Antibody Fv variants against an Acidobacteriota helix-turn-helix transcriptional regulator

Target, a helix-turn-helix transcriptional regulator from an Acidobacteriota bacterium: MKHIQDYYAALLGEFEQVVLLSLLRLGNGTFGAAIRRDIQERIGRELPVSVVYVTLTRMEKKGFVKSYVGEPTKKRGGRRRRHYLIDTPGEHALGRSYRALRRMSEGLEDRLALL

Starting Fv, numbered sequentially along each chain: VH: DVQLQESGPSLVKPSQTLSLTCSVTGDSITNGVWSWIRKFPGNRLEYMGYVMDDGSAGYNPSLKSRISITRDTSKNQYYLDLNSVTTEDTATYYCANSRLEYWGQGTLVTVSA VL: DIVLTQSPATLSVTPGNSVSLSCRASQSVGPDLHWYQQKSHESPRLLIKFANQLESGIPSRFSGSGSGTDFTLSINSVETEDFGMYFCQQDLKFPHTFGGGTKLEIK

A model of the two together, with the target as the first chain:
Amino acid sequence: MKHIQDYYAALLGEFEQVVLLSLLRLGNGTFGAAIRRDIQERIGRELPVSVVYVTLTRMEKKGFVKSYVGEPTKKRGGRRRRHYLIDTPGEHALGRSYRALRRMSEGLEDRLALL
Amino acid sequence: DVQLQESGPSLVKPSQTLSLTCSVTGDSITNGVWSWIRKFPGNRLEYMGYVMDDGSAGYNPSLKSRISITRDTSKNQYYLDLNSVTTEDTATYYCANSRLEYWGQGTLVTVSA
Amino acid sequence: DIVLTQSPATLSVTPGNSVSLSCRASQSVGPDLHWYQQKSHESPRLLIKFANQLESGIPSRFSGSGSGTDFTLSINSVETEDFGMYFCQQDLKFPHTFGGGTKLEIK
Repeated sequence: MKHIQDYYAALLGEFEQVVLLSLLRLGNGTFGAAIRRDIQERIGRELPVSVVYVTLTRMEKKGFVKSYVGEPTKKRGGRRRRHYLIDTPGEHALGRSYRALRRMSEGLEDRLALL
Repeated sequence: DVQLQESGPSLVKPSQTLSLTCSVTGDSITNGVWSWIRKFPGNRLEYMGYVMDDGSAGYNPSLKSRISITRDTSKNQYYLDLNSVTTEDTATYYCANSRLEYWGQGTLVTVSA
Repeated sequence: DIVLTQSPATLSVTPGNSVSLSCRASQSVGPDLHWYQQKSHESPRLLIKFANQLESGIPSRFSGSGSGTDFTLSINSVETEDFGMYFCQQDLKFPHTFGGGTKLEIK
């Protein structure tokens, strides 16, 4: 007998999905400021810097995201940046959550477009 | 100090199911993603698949119809089942976390009539 | 599947000398290339992650370089404990794949 939390734990939270989608769009090895900017531009919502980093850290512990310290650049005065990538389990989880929402939306597309 | 240890039979007959257990200590298997890898004679390594904390799994397409990876969180163990084995499945089998940082000792499984 | 080709297949070296091992990917893996050592009767051991980041506890004589499709593992002043197999591994795209390995042996 499955606990109800087990069912809900199988789906990503809404902001987790948004961050993972941004990682897919931006490609290999991006940093938190770029992710934040992408999300703000696309959904028109201002985000605290800390929310993006907290979410990335949590997803890294879950195995959905991986990170590494990038090479220094002249633009940043030689400072290294932490770069983030979606990991295979994150892609798996994102696909599942995306398909679940899409299936629940079947037949409602016209109504949703008017909201 | 995460430790992984494989257990199961060392000899399996062709057409049978190869079943292995990975016992994990030092961390809960609900804290991440766990995988199986095998090494064939001749030093070829193959990533077989993984199981996530919610029990869902991803499989190498080369094994998709034959492989199952499951887990039991109450025992802190996860499992490999490989169906319909042939002599080509003779290999050393390893369990590891998904990022391949921690590996079990490996167990040699021979498939022979 | 992304194919990783390691060369040479076998490398004979006198302790104290330095060596470089090559890994070439059939398509770009960005920085997502990792190096493992496996000695006889042991499990693989992570040496280098993300092409050039030394894993904790690994001697500084090991280093990695490259990105995209061409990667190199370097060992400065090889010690007798370094002999064994070396594998590269990519986990950018599933299924994750390994190179065929380079055997490092005493000359």

All structures were computed models, and the binding outcomes were predictions drawn from them, not measurements.

1. Following heavy M52Q + R99N, the complex was predicted to be far less stable than with the starting design, which remained the reference. Heavy Met52 had rested against target Phe64, Pro89 and His92, while heavy Arg99 had formed a salt bridge with target Asp87 and hydrogen bonds to the Glu60 and Val65 backbone. The variant could not be placed reliably. A polar glutamine may have suited that largely nonpolar patch poorly, but the two effects were not separated.

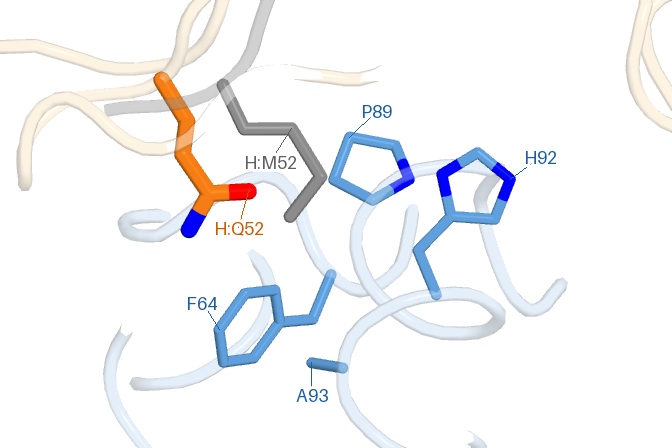
Heavy M52Q near target Phe64, Pro89, His92 and Ala93, with the old side chain gray, the new one orange and target residues blue. Throughout, dashed lines are the polar contacts of just the one model drawn; a bond that most other predictions lack is treated as absent in the text.

2. In terms of binding the target, light Q53F + D91W presumably made the binder far inferior to the reference. Light Gln53 had hydrogen-bonded to the backbone of target Val69, and light Asp91 had paired with Lys66 on the same strand. Neither aromatic side chain could reproduce those polar interactions, which may explain why no dependable model emerged.

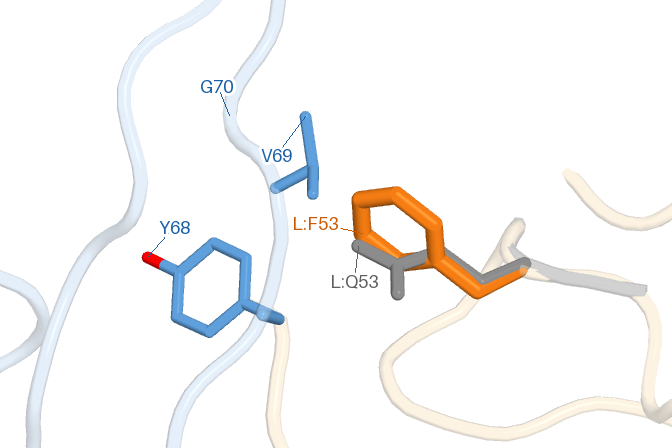
Light Q53F, laid onto the reference pose, near target Tyr68, Val69 and Gly70.

3. With heavy G32Q + D53M + S98Y, binding was expected to increase greatly, and this variant became the reference. Three positions that had made little or no contact now reached the target: Gln32 lay against target Lys62, Met53 against Leu11, Lys62 and Phe64, and Tyr98 against Pro89. Heavy Val33 also gained a backbone-to-backbone hydrogen bond with target Lys62 and contact with Phe64. The broader packing apparently outweighed lost hydrogen bonds from heavy Ser56 to target Arg96 and from heavy Arg99 to target Glu60, although no single substitution could be credited.

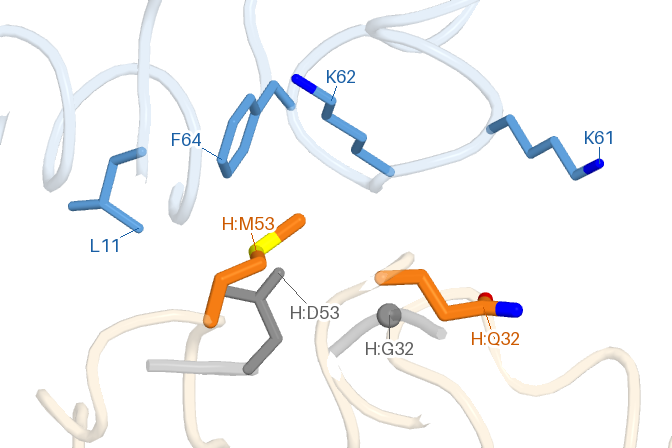
Heavy D53M and G32Q near target Leu11, Lys61, Lys62 and Phe64.

4. After heavy Y98I + R99W, the modelled complex was much less stable, and the reference stood. Heavy Tyr98 had covered target Pro89, and heavy Arg99 had engaged Asp87, Lys66 and the Val65 backbone. No credible binding arrangement was found. Isolecular packing aside, the pair plausibly suffered from losing an aromatic face over the proline while placing a bulky ring in a polar site.

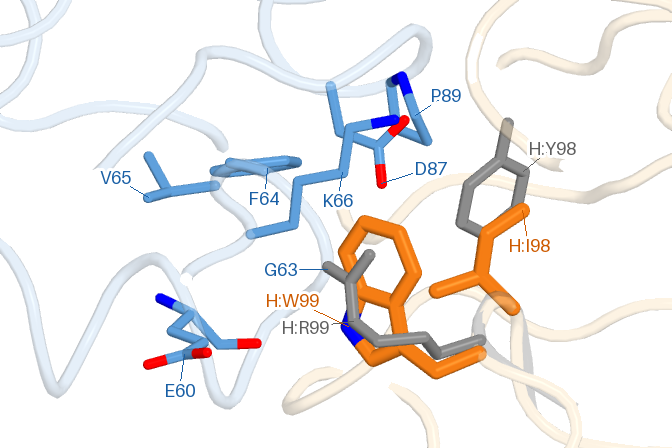
Heavy R99W and Y98I, laid onto the reference pose, near target Glu60, Gly63 to Lys66, Asp87 and Pro89.

5. Heavy S56R + light Q53E was predicted to make a far poorer binder than the reference, and was set aside. Heavy Ser56 had sat against target Arg96, where another arginine could bring crowding and repulsion. Light Gln53 had touched target Tyr68 and bonded to the Val69 backbone, and glutamate lacked its amide hydrogen-bond donor. With the pose unresolved, both explanations remained inferences.

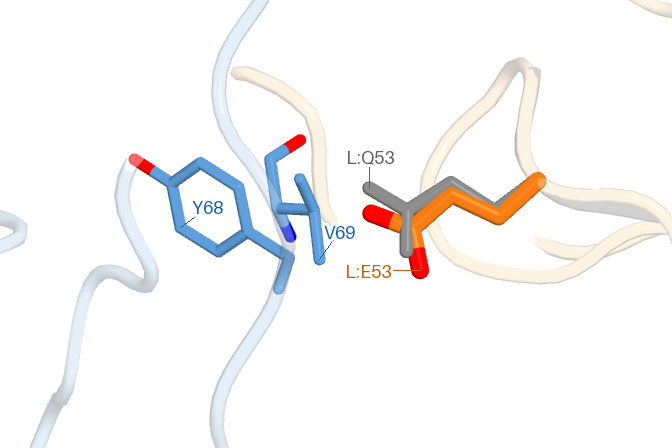
Light Q53E, laid onto the reference pose, near target Tyr68 and Val69.

6. For heavy A57L + light P31R, expected binding fell sharply relative to the reference, which was kept. Heavy Leu57 only grazed target His92, as alanine had. Light Arg31 preserved the contact with target Tyr68 and added a salt bridge to Glu71. However, heavy Gln32 and Val33 lost their hold on target Lys62 and Phe64, suggesting that a peripheral charge pair could not compensate for loosening CDR-H1.

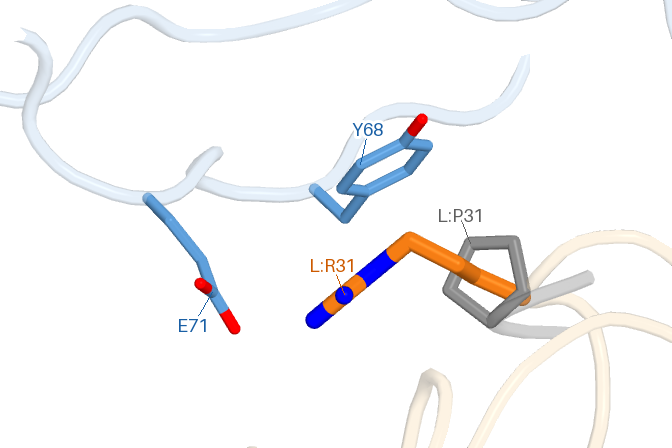
Light P31R near target Tyr68 and Glu71.

7. Following heavy D54R + S56R + light L92I, the complex was predicted to be far less stable, leaving the reference unchanged. Heavy Asp54 had formed a salt bridge with target Arg96, with heavy Ser56 alongside, whereas light Leu92 had scarcely reached target Lys66. The variant gave no trustworthy pose. Removing the acid and adding positive charges beside Arg96 seemed the likeliest cause.

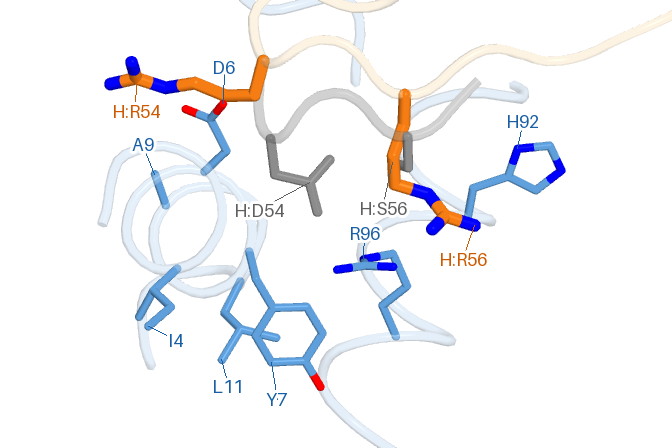
Heavy D54R and S56R near target Ile4, Asp6, Tyr7, Ala9, Leu11, His92 and Arg96.

8. Heavy N31S + light D32P presumably made the binder superior to the reference, and the variant took its place. Heavy position 31 stayed at the fringe of target Lys61 and Lys62. Light Pro32 lay against target Lys66 where aspartate had formed a salt bridge, and light Asp91 lost its own bridge to that lysine. Light Gln53 lost some packing, while heavy Arg99 regained its bond to the target Glu60 backbone. Proline may have stiffened CDR-L1 while meeting the lysine's aliphatic stem, but the contacts alone did not explain the gain.

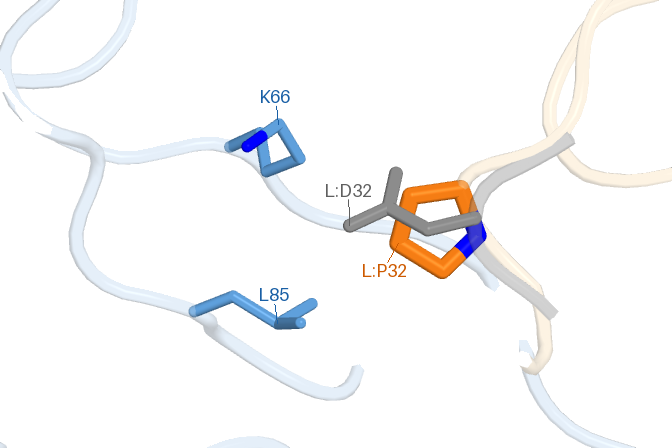
Light D32P near target Lys66 and Leu85.

9. With heavy Y50R + D54Y + S56G, binding was expected to drop far below that of the reference, which was retained. Heavy Tyr50 had spanned target Thr88 and Pro89 and hydrogen-bonded to His92, while heavy Asp54 and Ser56 had met Arg96 further along that helix. No reliable complex was obtained, perhaps because the aromatic platform and the complementary charge disappeared together.

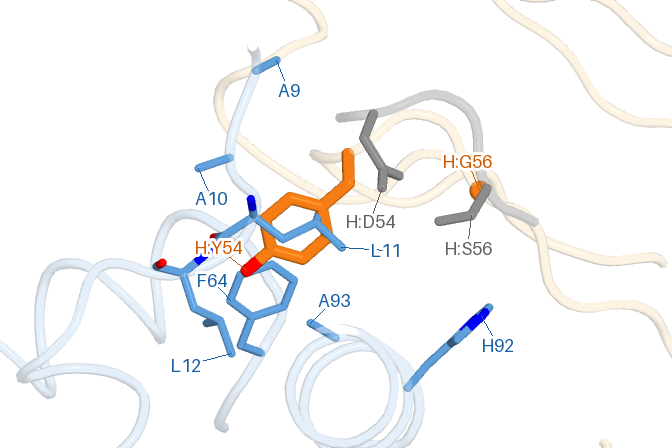
Heavy D54Y and S56G, laid onto the reference pose, near target Ala9 to Leu12, Phe64, His92 and Ala93.

10. After heavy Q32E + light Q53L, the computed complex was less stable, so the reference held. Heavy Glu32 lay against target Lys62 as glutamine had, without forming a salt bridge. Light Leu53 lost the hydrogen bond to the target Val69 backbone and found no lasting replacement. That missing bond was the more evident cost, although the glutamate may have contributed.

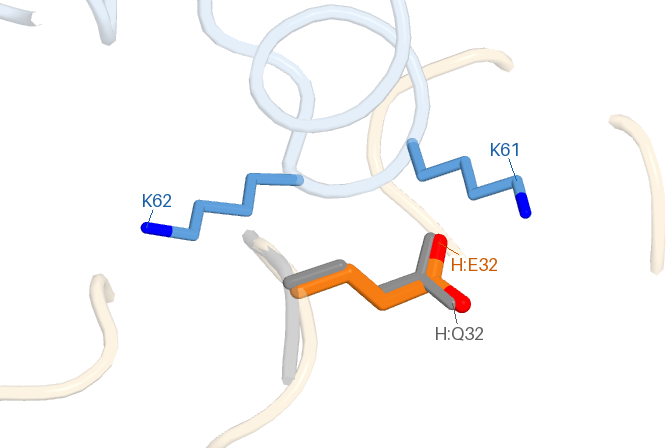
Heavy Q32E near target Lys61 and Lys62.

11. In predicted binding, heavy Y98D + R99K + light P31I was far inferior to the reference and was dropped. Heavy Tyr98 had packed against target Asp87 and Pro89, whereas Asp98 gave up that packing and brought a like charge near Asp87. Heavy Lys99 kept the backbone bond to target Glu60 but not to Val65, and light Ile31 still met target Tyr68. Repulsion and lost packing probably outweighed the restored bridge between light Asp91 and target Lys66.

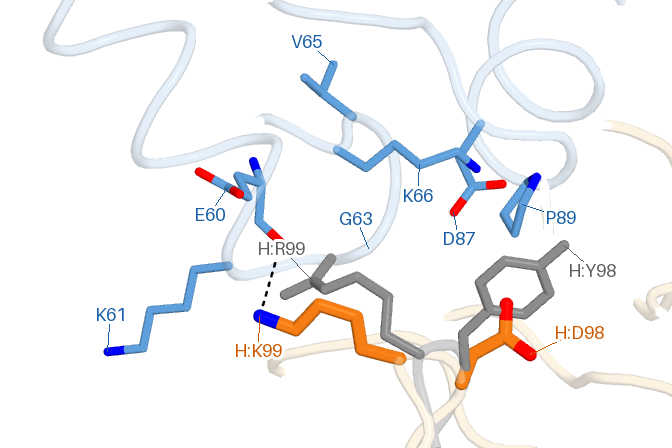
Heavy R99K and Y98D near target Glu60, Lys61, Gly63, Val65, Lys66, Asp87 and Pro89.

12. Once heavy Y50D + light F94Y was introduced, expected binding decreased greatly, and the reference stayed. Light Tyr94 met target Thr88 just as phenylalanine had, but heavy Asp50 lost the tyrosine's contacts with target Thr88, Pro89 and His92. Heavy Gln32 and Val33 also loosened from target Lys62. The short, charged aspartate seemed unable to fill the ring's place against the helix.

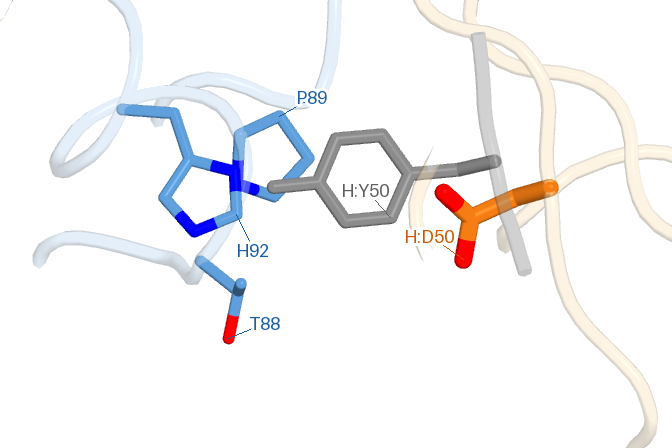
Heavy Y50D near target Thr88, Pro89 and His92.

13. Following heavy R99N + light H96K, the complex was predicted to be more stable, and this variant became the reference. Heavy Asn99 kept the hydrogen bond to the target Glu60 backbone while giving up the one to Val65. Light position 96 had no steady target contact before or after. Heavy Tyr98 gained a hydrogen bond to target Asp87, and light Asp91 again bridged to target Lys66. The smaller, neutral residue may have let its neighbours settle, or the lysine may have offset nearby acidic charge. R99N was thus tolerated here, which cast more suspicion on M52Q in variant 1, though the backgrounds differed.

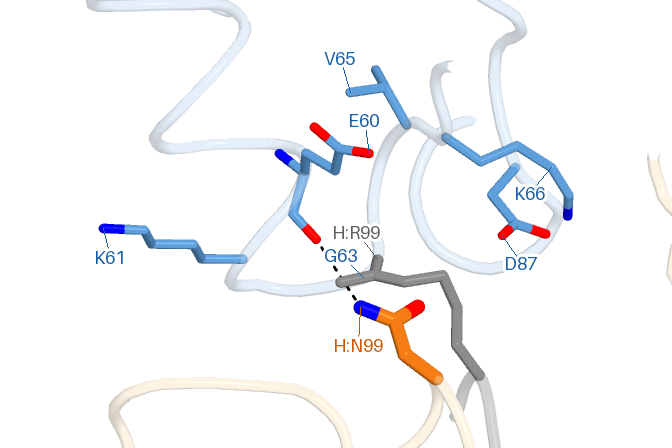
Heavy R99N near target Glu60, Lys61, Gly63, Val65, Lys66 and Asp87.

14. Heavy Q32G + M53D + Y98S presumably left the binder far inferior to the reference, which was kept. These substitutions undid variant 3. Heavy Gly32 scarcely reached target Lys62, and heavy Ser98 lost the packing on target Gly63, Asp87 and Pro89 and the bond to Asp87. Heavy Val33 again lacked its Lys62 and Phe64 contacts. Heavy position 53 was marginal with either residue, hinting that positions 32 and 98 mattered more by this stage.

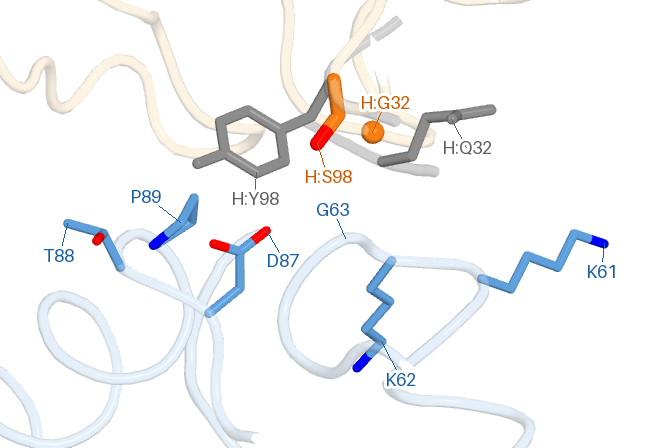
Heavy Y98S and Q32G near target Lys61, Lys62, Gly63, Asp87, Thr88 and Pro89.

15. With heavy N99D + light K96H, binding was expected to decrease greatly, and the reference was unchanged. Heavy Asp99 lost the bond to the target Glu60 backbone and placed a negative charge near Asp87, which light His96 only brushed. CDR-H1 also lost contacts with target Lys62 and Phe64. Since aspartate and asparagine are similar in size, charge and the missing donor were likelier causes than shape, though the loss of light Lys96 could also have counted.

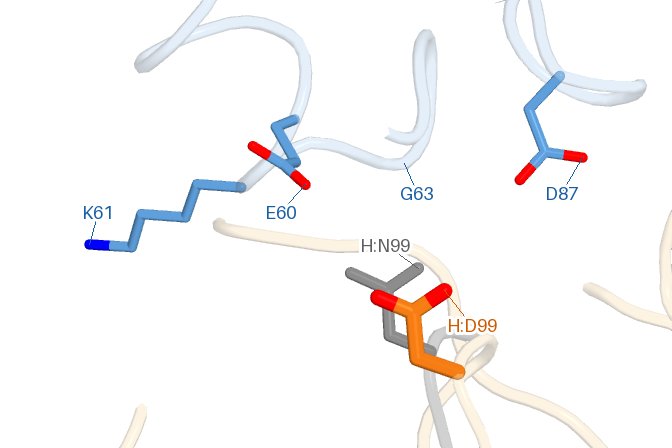
Heavy N99D near target Glu60, Lys61, Gly63 and Asp87.

16. After heavy Y50D + Y98L + N99H, the modelled complex was far less stable, and the variant was set aside. Heavy Asp50 only skimmed target Thr88 and His92. Heavy Leu98 kept target Pro89 but lost Gly63 and Asp87, and heavy His99 bonded to Asp87 instead of the Glu60 backbone. The pose shifted and CDR-H1 loosened again, suggesting that the tyrosines had helped to seat the binder.

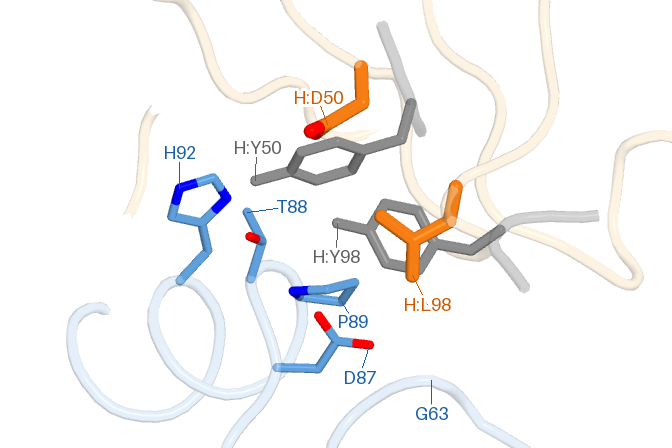
Heavy Y98L and Y50D near target Gly63, Asp87, Thr88, Pro89 and His92.

The best design was variant 13, carrying heavy N31S + G32Q + D53M + S98Y + R99N and light D32P + H96K. It had a confidently modelled interface and was predicted to bind far better than the start.

Final Fv: VH: DVQLQESGPSLVKPSQTLSLTCSVTGDSITSQVWSWIRKFPGNRLEYMGYVMMDGSAGYNPSLKSRISITRDTSKNQYYLDLNSVTTEDTATYYCANYNLEYWGQGTLVTVSA VL: DIVLTQSPATLSVTPGNSVSLSCRASQSVGPPLHWYQQKSHESPRLLIKFANQLESGIPSRFSGSGSGTDFTLSINSVETEDFGMYFCQQDLKFPKTFGGGTKLEIK

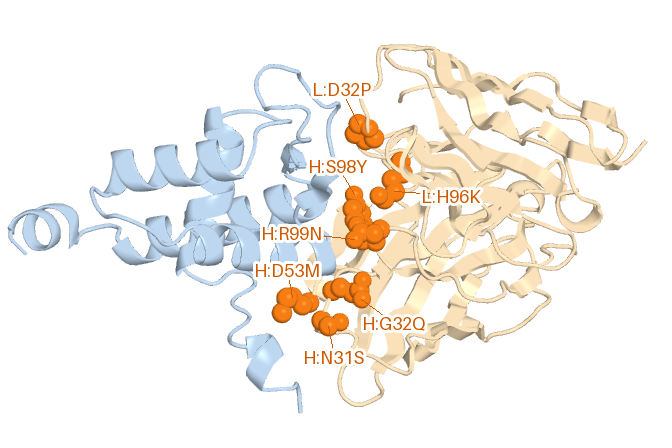
The whole final complex, with the target pale blue, the binder pale orange and side chains that differ from the start as orange spheres.

The predictions favored broad heavy-chain packing around target Pro89, with the caveat that every variant combined substitutions. Tyrosine at heavy 50 covered target Thr88 and Pro89 and bonded to His92, while tyrosine at heavy 98 covered Gly63 and Pro89 and bonded to Asp87. Heavy Met52 supplied a flexible nonpolar side chain against target Leu11, Pro89, His92 and Ala93, and light Phe94 met Thr88. Heavy Gln32 and Val33 held target Lys62 and Phe64, and every variant that lost the backbone bond from Val33 to Lys62 fared far worse.

Around that core, the models favored an acid at heavy 54 and a small polar residue at heavy 56 for target Arg96, and asparagine at heavy 99, paired with light Lys96, to bond to the target Glu60 backbone. Along the target strand from Lys66 to Val69, they favored light Pro31, Pro32 and Phe50 for packing, Asp91 for the lysine's charge and Gln53 as a backbone partner.

The predictions argued against acids at heavy 98 or 99 beside target Asp87, arginines facing target Arg96, and replacing the heavy-chain tyrosines at 50 and 98. Salt bridges alone were a poor guide, since one improved variant lost them and much poorer variants gained them.